Target: small ribosomal subunit protein bS6 from Spirochaetaceae, possibly one domain of it, numbered along the chain shown: MRTYEAACVFKAEEEKYQASREEVLKVLKELGAESIKEHDMAVRTLAYQIEGELQAHYLVFEFKMDPASAHQIEDRVKYFDDLLRILVTRQDD

Binder: the starting nanobody, numbered sequentially along its own chain: DVQLQASGGGSVQAGGSLRLSCVASQNILDLMSMGWYRQVPGSQRERVALIVANGGAYAGSVEGRFTISRDNAKNSIYLQMNNLKPEDSAVYYCRALLDGPYWGQGTQVTVSS

Structure prediction before any mutation:
């Protein structure tokens, strides 16, 4: 078990943000995430558009997970339409 | 590519204060995350503080003593460290996330009894 951070960029519309946030959280739980914390980074204006969006809701999940499972996160969420970007990093890397 | 320049470390006696600074090479509003981490030799780096929407998120061991802040005009973040203790002695790093993790060079903080 290592500490990971999943930096997520969601569509800013509240309903889409909440739904896609819940989908990512479900994947983290299915992959065995423990001690999940959410750090709300707020809605921000983007310096450049992502898929036509001028704003996005940034959120960092912090959790403990087995490294082999953590490497699967990006693949498991890659088709979530309302998740514009994700970056999974190990906290000590 | 993000370049980070950390400074402000030094030696102080217990109970003293230090302020760390980190200047980023690009607009910090474009970064996914910024924070301060520390490492004692032989240990993993640990997060000390993270910039969040409503101020900072802190490790329990420093809460109430350390304050993270940012100055968007200077592309900088700061760590105000008050009431320093010998166990706060470490190399302190600033870190940014963009397309991956980027680390500054460390700045040594040494707190003597």
């Amino acid at each position: 078990m290592r500490t990971y951070e999943a930096a997520c960029v969601f569509k800013a519309e509240e309903e889409k943000y909440q739904a896609s946030r819940e989908e990512v959280l479900k994947v983290l739980k299915e992959l065995g995430a423990e001690s999940i914390k959410e750090h709300d980074m707020a809605v921000r204006t983007l310096a450049y558009q992502i898929e036509g969006e001028l704003q996005a809701h940034y959120l960092v999940f912090e959790f403990k997970m087995d490294p082999a499972s953590a490497h699967q996160i990006e693949d498991r969420v890659k088709y979530f339409d309302d998740l514009l970007r994700i970056l999974v990093t190990r906290q000590d890397d | 590519d993000v370049q980070l320049q950390a400074s402000g470390g030094g030696s102080v006696q217990a109970g003293g204060s230090l302020r760390l600074s980190c200047v980023a090479s690009q607009n910090i509003l474009d970064l996914m995350s910024m924070g301060w981490y520390r490492q004692v030799p032989g240990s993993q780096r640990e997060r000390v503080a993270l910039i969040v929407a409503n101020g900072g998120a802190y490790a329990g061991s420093v809460e109430g003593r350390f304050t993270i802040s940012r100055d968007n005009a200077k592309n900088s973040i700061y760590l105000q460290m008050n009431n320093l203790k010998p166990e706060d002695s470490a190399v302190y790093y600033c870190r940014a996330l963009l397309d991956g993790p980027y680390w500054g060079q460390g700045t040594q903080v040494t707190v003597s009894s």

Every structure and every effect on binding described here was computed by a structure prediction model, and none of it was measured in a laboratory.

## Step 1: Gly55Trp

The first substitution was Gly55Trp, in CDR2. Gly55 made no steady contact with the target, though it sat in the same loop as Leu50, Val52 and Ala53, which lay against target residues His39 to Ala42. The Gly55Trp variant was likely to bind the target far less avidly than the parent sequence, so the parent stayed as it was. The model could not settle on a placement for this variant, which leaves no new contacts to describe. A plausible reason is size: tryptophan is the largest side chain, and it replaced the smallest residue in a loop already close to the target.

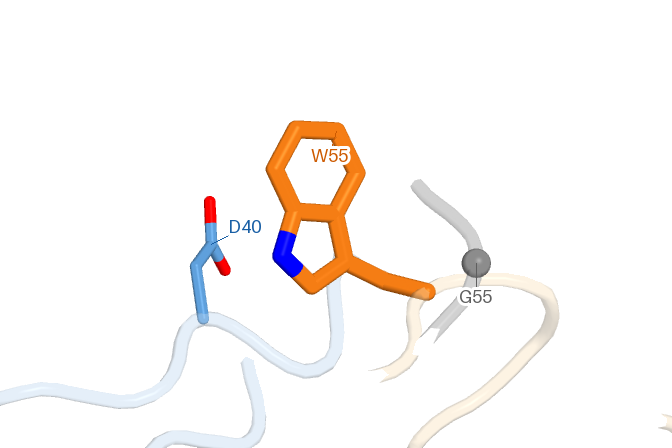
Close-up of Gly55Trp laid onto the earlier design's pose, with the old side chain in gray, the new one in orange and target residue Asp40 in blue. Here and below, any dashes link polar atoms that lie close in one sampled model; the text follows the consensus of the predictions, so the two can differ.

## Step 2: Leu98Gly

Next came Leu98Gly, in CDR3. The backbone of Leu98 hydrogen-bonded to the target's Arg85. In terms of binding, Leu98Gly was predicted to be a large step backward from the parent sequence, and it was not kept. No reliable pose came out. Glycine still has a backbone, so the hydrogen bond was not ruled out in principle. What disappeared for certain was the side chain, and glycine also tends to make a loop more flexible, which may be why the arrangement failed to hold.

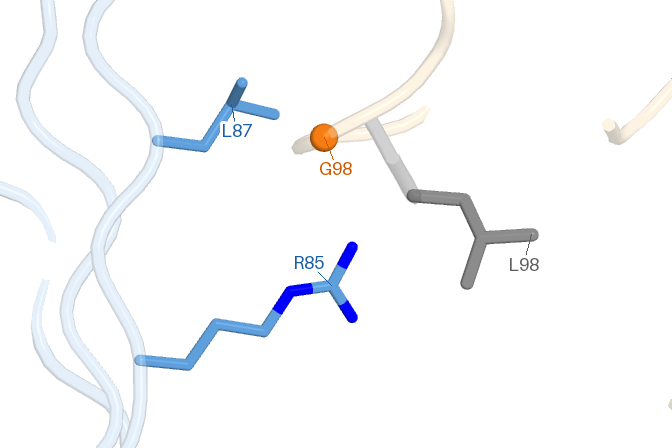
Close-up of Leu98Gly laid onto the earlier design's pose, with target residues Arg85 and Leu87.

## Step 3: Leu50Phe

Leu50Phe changed a CDR2 residue whose side chain packed against His39 of the target. Predicted binding to the target after Leu50Phe: reduced, tentatively, by a plain margin. The parent sequence carried on without it. The model gave no trustworthy position for Phe50, so its contacts can't be compared with those of leucine. Both side chains are hydrophobic, so the likelier problem is bulk, with a flat aromatic ring needing room where a leucine had fitted.

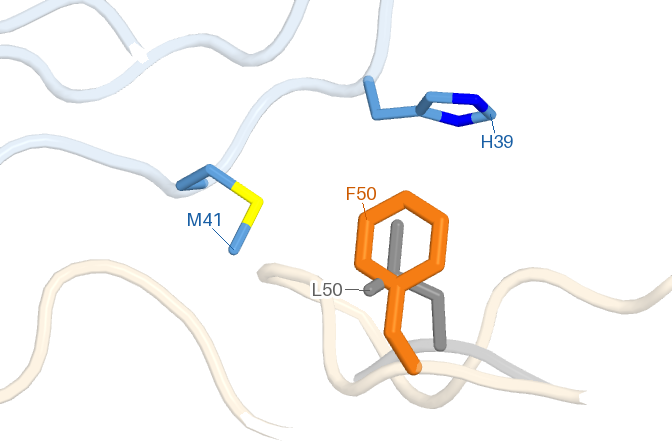
Close-up of Leu50Phe, with target residues His39 and Met41.

## Step 4: Leu97Phe

Leu97Phe made a similar exchange in CDR3. Leu97 packed on the target's Leu87, one hydrophobic side chain against another. Following Leu97Phe, the modelled binder–target complex showed badly impaired binding, and the substitution was dropped. Once more there was no dependable pose from which to read contacts. Phenylalanine keeps the greasy character but is larger and more rigid, so a poor fit in this spot is a reasonable guess.

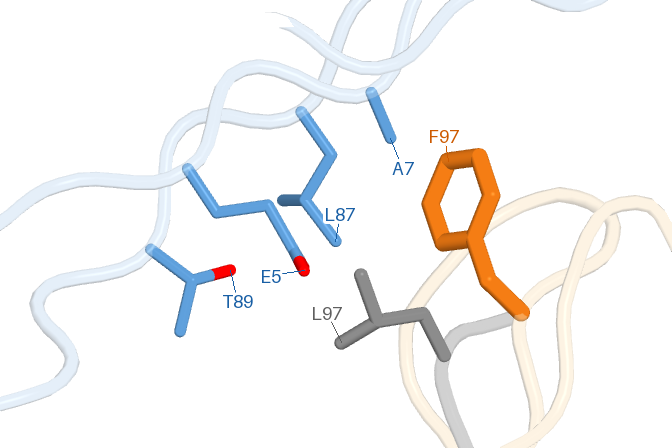
Close-up of Leu97Phe, with target residues Glu5, Ala7, Leu87 and Thr89.

## Step 5: Asp99Phe

Asp99Phe was also in CDR3. Asp99 only grazed the target, coming near Arg85 and Leu87. The log entry for Asp99Phe would read: binder likely much looser than the parent sequence. The parent was therefore unchanged. The prediction did not converge on a believable complex, so Phe99 has no contacts to report. The swap removed a negative charge from the neighborhood of the positively charged Arg85 and put in a bulky aromatic; either change could have hurt, and this one variant can't separate them.

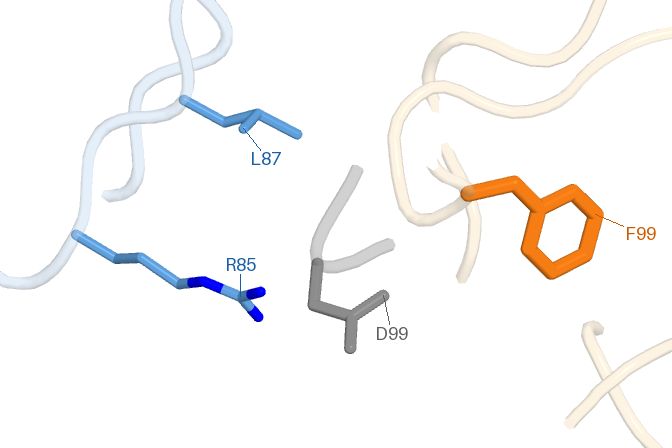
Close-up of Asp99Phe laid onto the earlier design's pose, with target residues Arg85 and Leu87.

## Step 6: Arg95His

Arg95His touched one of the charged contacts. Arg95, in CDR3, formed a salt bridge with the target's Glu5 and a hydrogen bond to Thr89. The Arg95His variant was likely to bind the target less avidly than the parent sequence, by a plain margin, and was left behind. His95 had no steady contact with the target in the model, and Met32 and Leu97 both stopped packing on Leu87. Histidine is shorter than arginine and mostly uncharged at neutral pH, so it is probably a poor partner for Glu5.

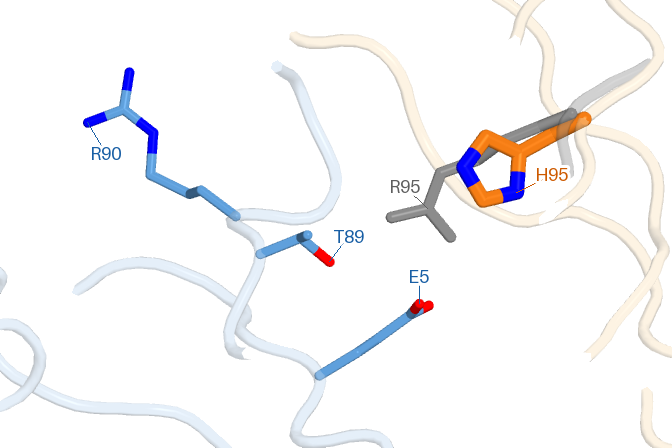
Close-up of Arg95His, with target residues Glu5, Thr89 and Arg90.

## Step 7: Pro101Glu

Pro101Glu came at the end of CDR3, where Pro101 packed on the target's Thr89. In terms of binding, Pro101Glu was predicted to be a plain step backward from the parent sequence, which stayed in place. Glu101 still packed on Thr89, and Met32 picked up a contact with Val9. Against that, Tyr37 no longer packed on Gln91, Gln44 lost its hydrogen bond to Asp92, and Trp103 lost its hydrogen bond to the backbone of Asp93. The target's chain ends in two aspartates here, so adding another negative charge nearby was probably unfavorable.

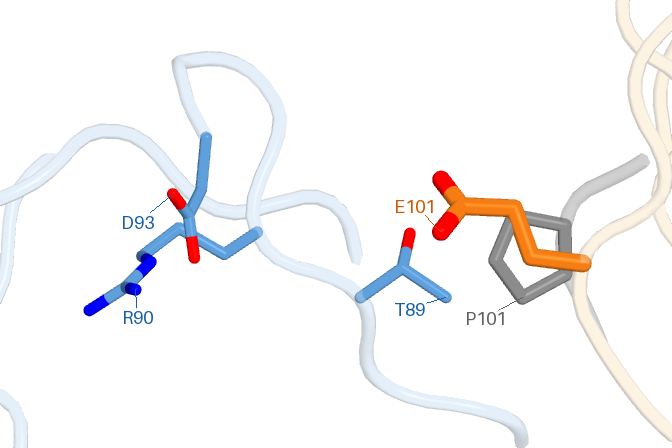
Close-up of Pro101Glu, with target residues Thr89, Arg90 and Asp93.

## Step 8: Ser33Val

Ser33Val was in CDR1. Ser33 made only a light contact with the target's Met41. Predicted binding to the target after Ser33Val: strongly reduced, tentatively. The serine was retained. There was no settled pose, so nothing can be said about what Val33 touched. Valine is bulkier than serine and lacks its hydroxyl group, and a small polar residue may simply suit this position better.

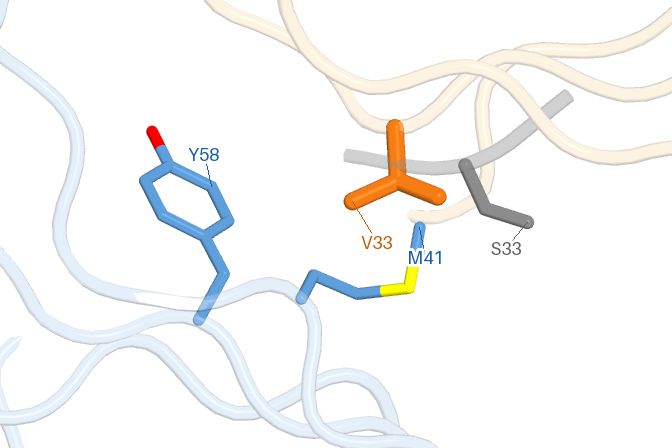
Close-up of Ser33Val, with target residues Met41 and Tyr58.

## Step 9: Leu98Tyr

Leu98Tyr returned to the CDR3 position whose backbone hydrogen-bonded to Arg85. Following Leu98Tyr, the modelled complex showed improved binding, by a plain margin, so the substitution was carried forward into the parent sequence. The new contacts don't fully account for this. Tyr98 merely brushed Leu87, the hydrogen bond to Arg85 was gone, and so was the one from Gln44 to Asp92. The one listed gain was Leu50 packing on Met41. Tyrosine at least offers a large, partly polar side chain where Leu98Gly had offered none.

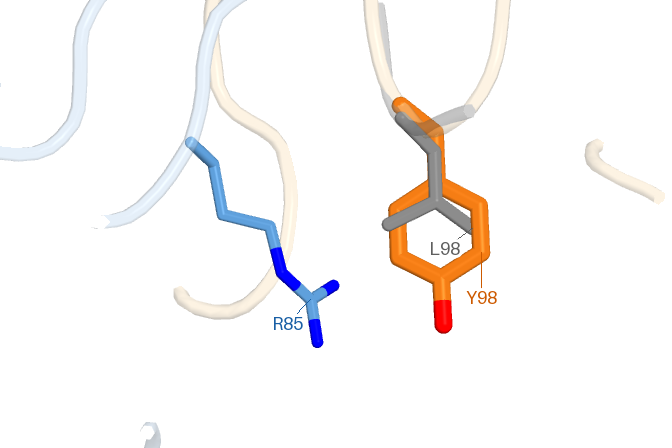
Close-up of Leu98Tyr, with target residue Arg85.

## Step 10: Gly55Trp

Gly55Trp was tried again, now alongside Tyr98. Gly55 still had no steady contact with the target. The log entry for Gly55Trp: binder likely much looser than the parent sequence. Nothing was carried forward. The model again failed to place the binder with any confidence, so the new CDR3 residue had not made tryptophan tolerable. Excess bulk in CDR2 remains the simplest explanation.

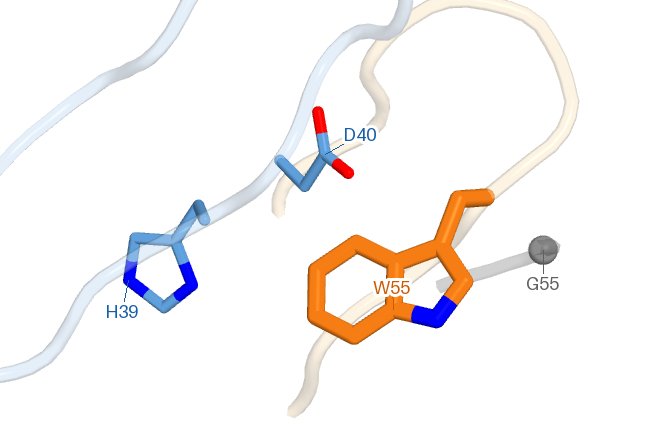
Close-up of Gly55Trp laid onto the earlier design's pose, with target residues His39 and Asp40.

## Step 11: Leu29Glu

Leu29Glu placed an acid in CDR1, where Leu29 lightly touched the target's Arg44. On paper, a negative charge near an arginine looks attractive. The Leu29Glu variant was nevertheless likely to bind the target far less avidly than the parent sequence, and Leu29 stayed. Glu29 formed no salt bridge with Arg44; it only skimmed Ala47, while Leu50 lost its packing on Met41. Exchanging a hydrophobic side chain for a charged one that found no partner probably carried a cost, though these small contact changes don't explain such a large drop.

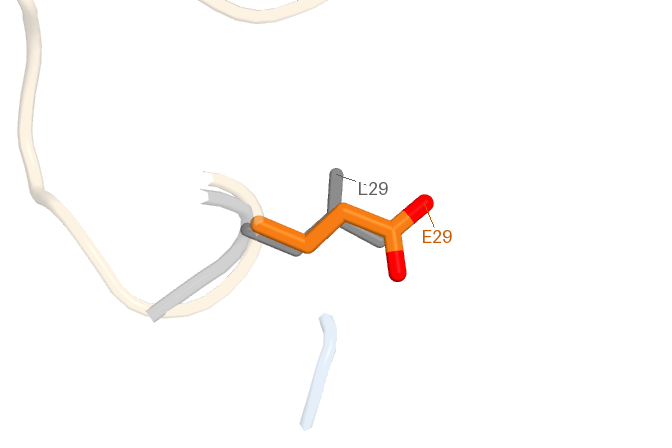
Close-up of Leu29Glu with the old binder laid onto the new pose; no target residue is close enough to be drawn.

## Step 12: Leu31Thr

Leu31Thr was also in CDR1. The backbone of Leu31 hydrogen-bonded to the target's Arg44. In terms of binding, Leu31Thr was predicted to be a large step backward from the parent sequence, so leucine was kept. No usable pose emerged. Threonine has the same backbone groups, so the lost hydrogen bond can't simply be blamed on the side chain. Threonine is smaller and more polar, which suggests that leucine's hydrophobic bulk matters here, perhaps for the loop itself.

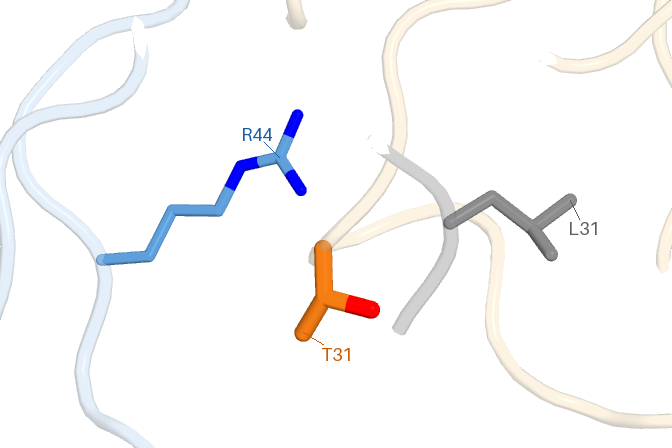
Close-up of Leu31Thr laid onto the earlier design's pose, with target residue Arg44.

## Step 13: Leu97Tyr

Leu97Tyr put a second aromatic at position 97. In the current parent, Leu97 packed on both Leu87 and Thr89 of the target. Predicted binding to the target after Leu97Tyr: strongly reduced, tentatively. The substitution was not adopted. As with Leu97Phe, the complex could not be placed reliably. The two variants share a large ring, with or without a hydroxyl, so size is the likeliest common fault.

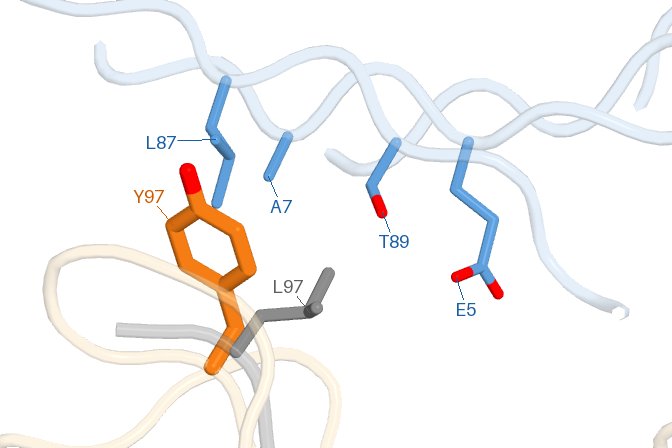
Close-up of Leu97Tyr laid onto the earlier design's pose, with target residues Glu5, Ala7, Leu87 and Thr89.

## Step 14: Leu50Ser

Leu50Ser went in the opposite direction from Leu50Phe, toward something small and polar. Leu50 now packed on both His39 and Met41. Following Leu50Ser, the modelled complex showed badly impaired binding, and the parent sequence kept its leucine. There was no confident placement to inspect. Serine has little hydrophobic surface to offer Met41 or His39. Taken with Leu50Phe, this points to a medium-sized hydrophobic residue at position 50.

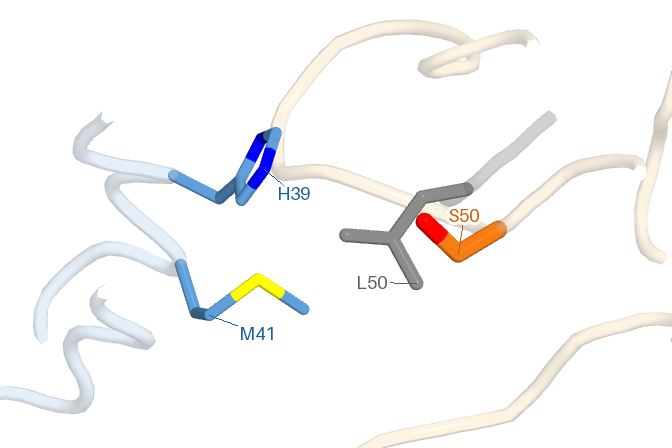
Close-up of Leu50Ser, with target residues His39 and Met41.

## Step 15: Ala57Ser

Ala57Ser was a small change in CDR2, where Ala57 lightly touched the target's His39. The log entry for Ala57Ser: binder likely much tighter than the parent sequence. It was carried forward, joining Leu98Tyr. Ser57 hydrogen-bonded to His39 and packed on it. Arg47 also packed on His39 and Glu62, while Leu50 lost its packing on Met41. Serine is barely larger than alanine but adds a hydroxyl group, which likely suits a polar neighbor such as histidine.

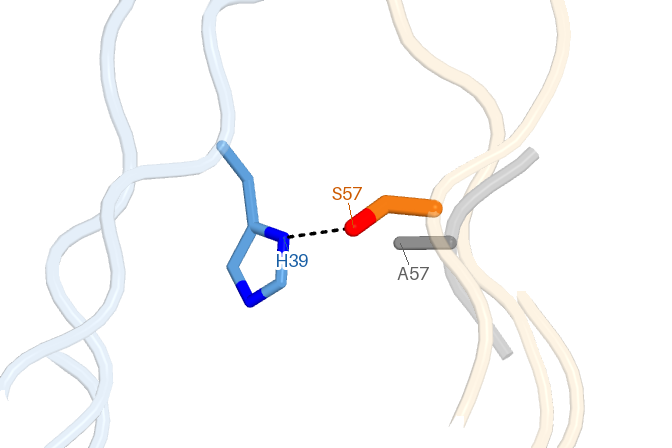
Close-up of Ala57Ser, with target residue His39.

## Step 16: Gly55Trp

Gly55Trp was tested once more, this time with both Tyr98 and Ser57 present. Gly55 still made no steady contact with the target. The Gly55Trp variant was likely to bind the target far less avidly than the parent sequence, which remained unchanged. No credible pose was found in this background either. The same result in three backgrounds strengthens the inference that this loop has no room for tryptophan.

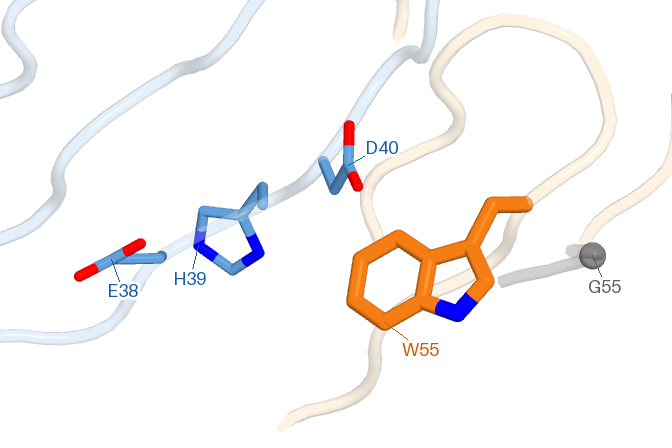
Close-up of Gly55Trp laid onto the earlier design's pose, with target residues Glu38, His39 and Asp40.

## Step 17: Tyr58Ser

Tyr58Ser changed the binder's own Tyr58, in CDR2, not the target residue of the same number. It had no steady contact with the target. In terms of binding, Tyr58Ser was predicted to be a large step backward from the parent sequence, so tyrosine stayed. The whole pose shifted. Ser58 brushed Arg44, and Arg47 gained a salt bridge with Glu5 and a hydrogen bond to His39 while moving away from the like-charged Lys37. Leu50 packed on Met41 again, but Leu31 lost its backbone hydrogen bond to Arg44, and Arg47 its packing on Glu62. That tally doesn't explain the drop; losing a large aromatic may have disturbed the binder's own loop.

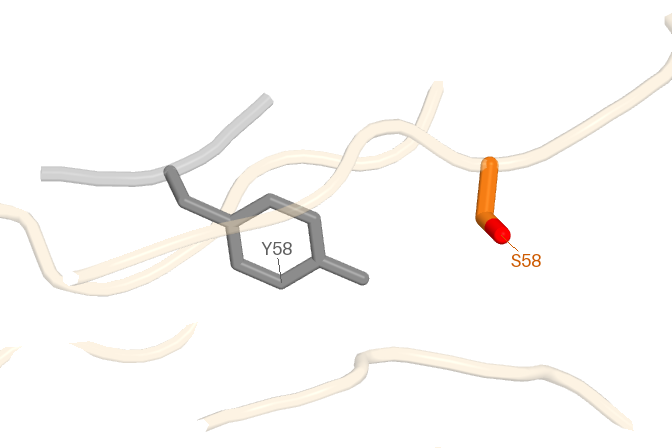
Close-up of Tyr58Ser with the old binder laid onto the new pose; no target residue is close enough to be drawn.

## Step 18: Ser33Leu

Ser33Leu revisited CDR1, where Ser33 lightly touched the target's Met41 and Val60. Predicted binding to the target after Ser33Leu: strongly reduced, tentatively. Serine was retained. Leu33 just reached Ala7, and Arg95 gained a hydrogen bond to Thr89. However, Val52 stopped packing on His39, and Ala53 lost its backbone-to-backbone hydrogen bond with Asp40. Like valine before it, leucine is larger and less polar than serine, and the extra bulk probably disturbed the neighboring contacts.

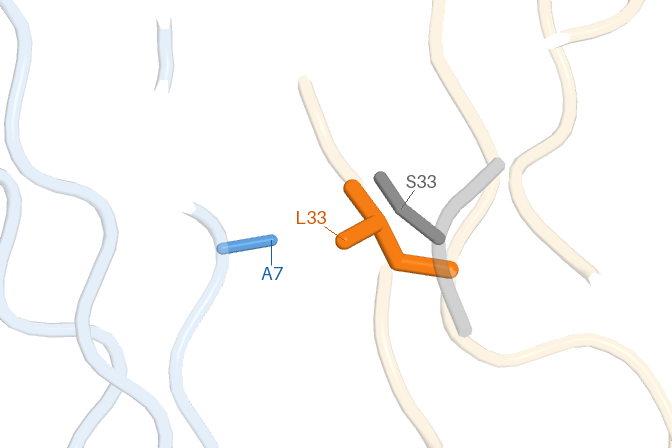
Close-up of Ser33Leu with the old binder laid onto the new pose, with target residue Ala7.

## Step 19: Met32Ile

Met32Ile exchanged one hydrophobic CDR1 residue for another. Met32 packed on Ala7, Tyr58 and Leu87 of the target. Following Met32Ile, the modelled complex showed badly impaired binding, and methionine was kept. Ile32 still packed on Ala7 and Tyr58, its backbone hydrogen-bonded to Arg44, and Arg95 gained a hydrogen bond to Thr89, but the packing on Leu87 was gone. Isoleucine is shorter and branched, so it may not reach as far as methionine, though one lost contact seems little for so large a drop.

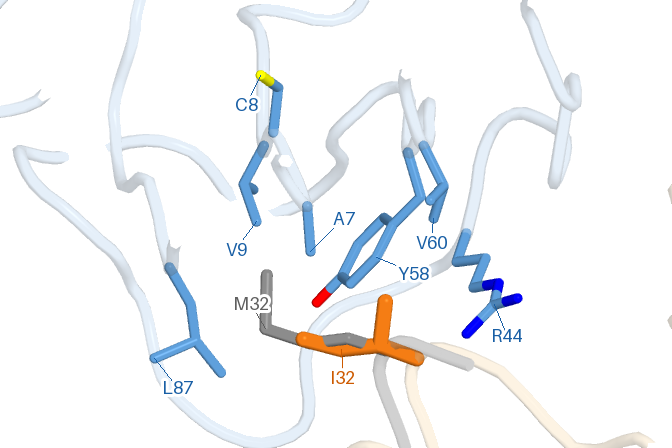
Close-up of Met32Ile, with target residues Ala7, Cys8, Val9, Arg44, Tyr58, Val60 and Leu87.

## Where the design ended up

The best design was the starting nanobody with Leu98Tyr + Ala57Ser, predicted to bind far better than the start: DVQLQASGGGSVQAGGSLRLSCVASQNILDLMSMGWYRQVPGSQRERVALIVANGGSYAGSVEGRFTISRDNAKNSIYLQMNNLKPEDSAVYYCRALYDGPYWGQGTQVTVSS

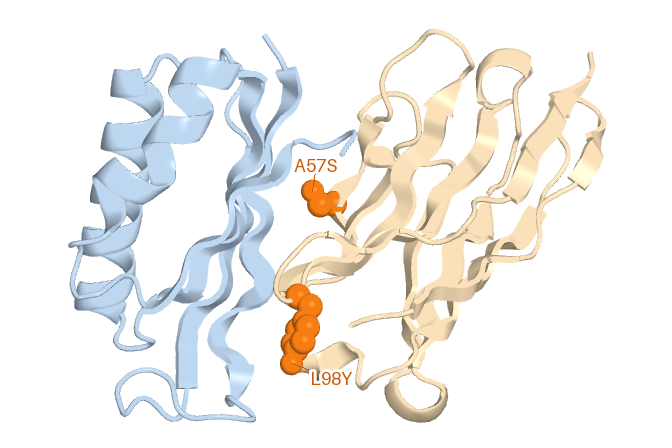
The whole final complex, with the target in pale blue, the binder in pale orange and the side chains that differ from the start as orange spheres.

## What this target wants from a binder

The predictions favor a hydrophobic center with polar and charged contacts around it. Met32 and Leu97 cover Leu87, with Met32 also reaching Ala7 and Tyr58. Position 97 favored leucine over either larger aromatic, and position 32 favored methionine over isoleucine. Leu50, against His39, did better than both a bulkier and a smaller, polar replacement. In CDR1, leucine was also favored at positions 29 and 31, each on the strength of a single variant.

Near His39, a small residue able to hydrogen-bond is favored at position 57. Arg95 pairs with Glu5, and histidine was a weaker substitute. Arg47 pairs with Glu62, while Trp103 hydrogen-bonds to the backbone of Asp93; neither was varied, so their importance is inferred from contacts alone. Near the acidic end of the target, extra negative charge is best avoided, as Pro101Glu suggests.

Some positions matter without touching much. Gly55 should stay small, Ser33 did better than valine or leucine, and the binder's Tyr58 did better than serine. At position 98, tyrosine was favored over leucine and glycine was strongly disfavored, although the contacts give no clear reason for tyrosine's advantage.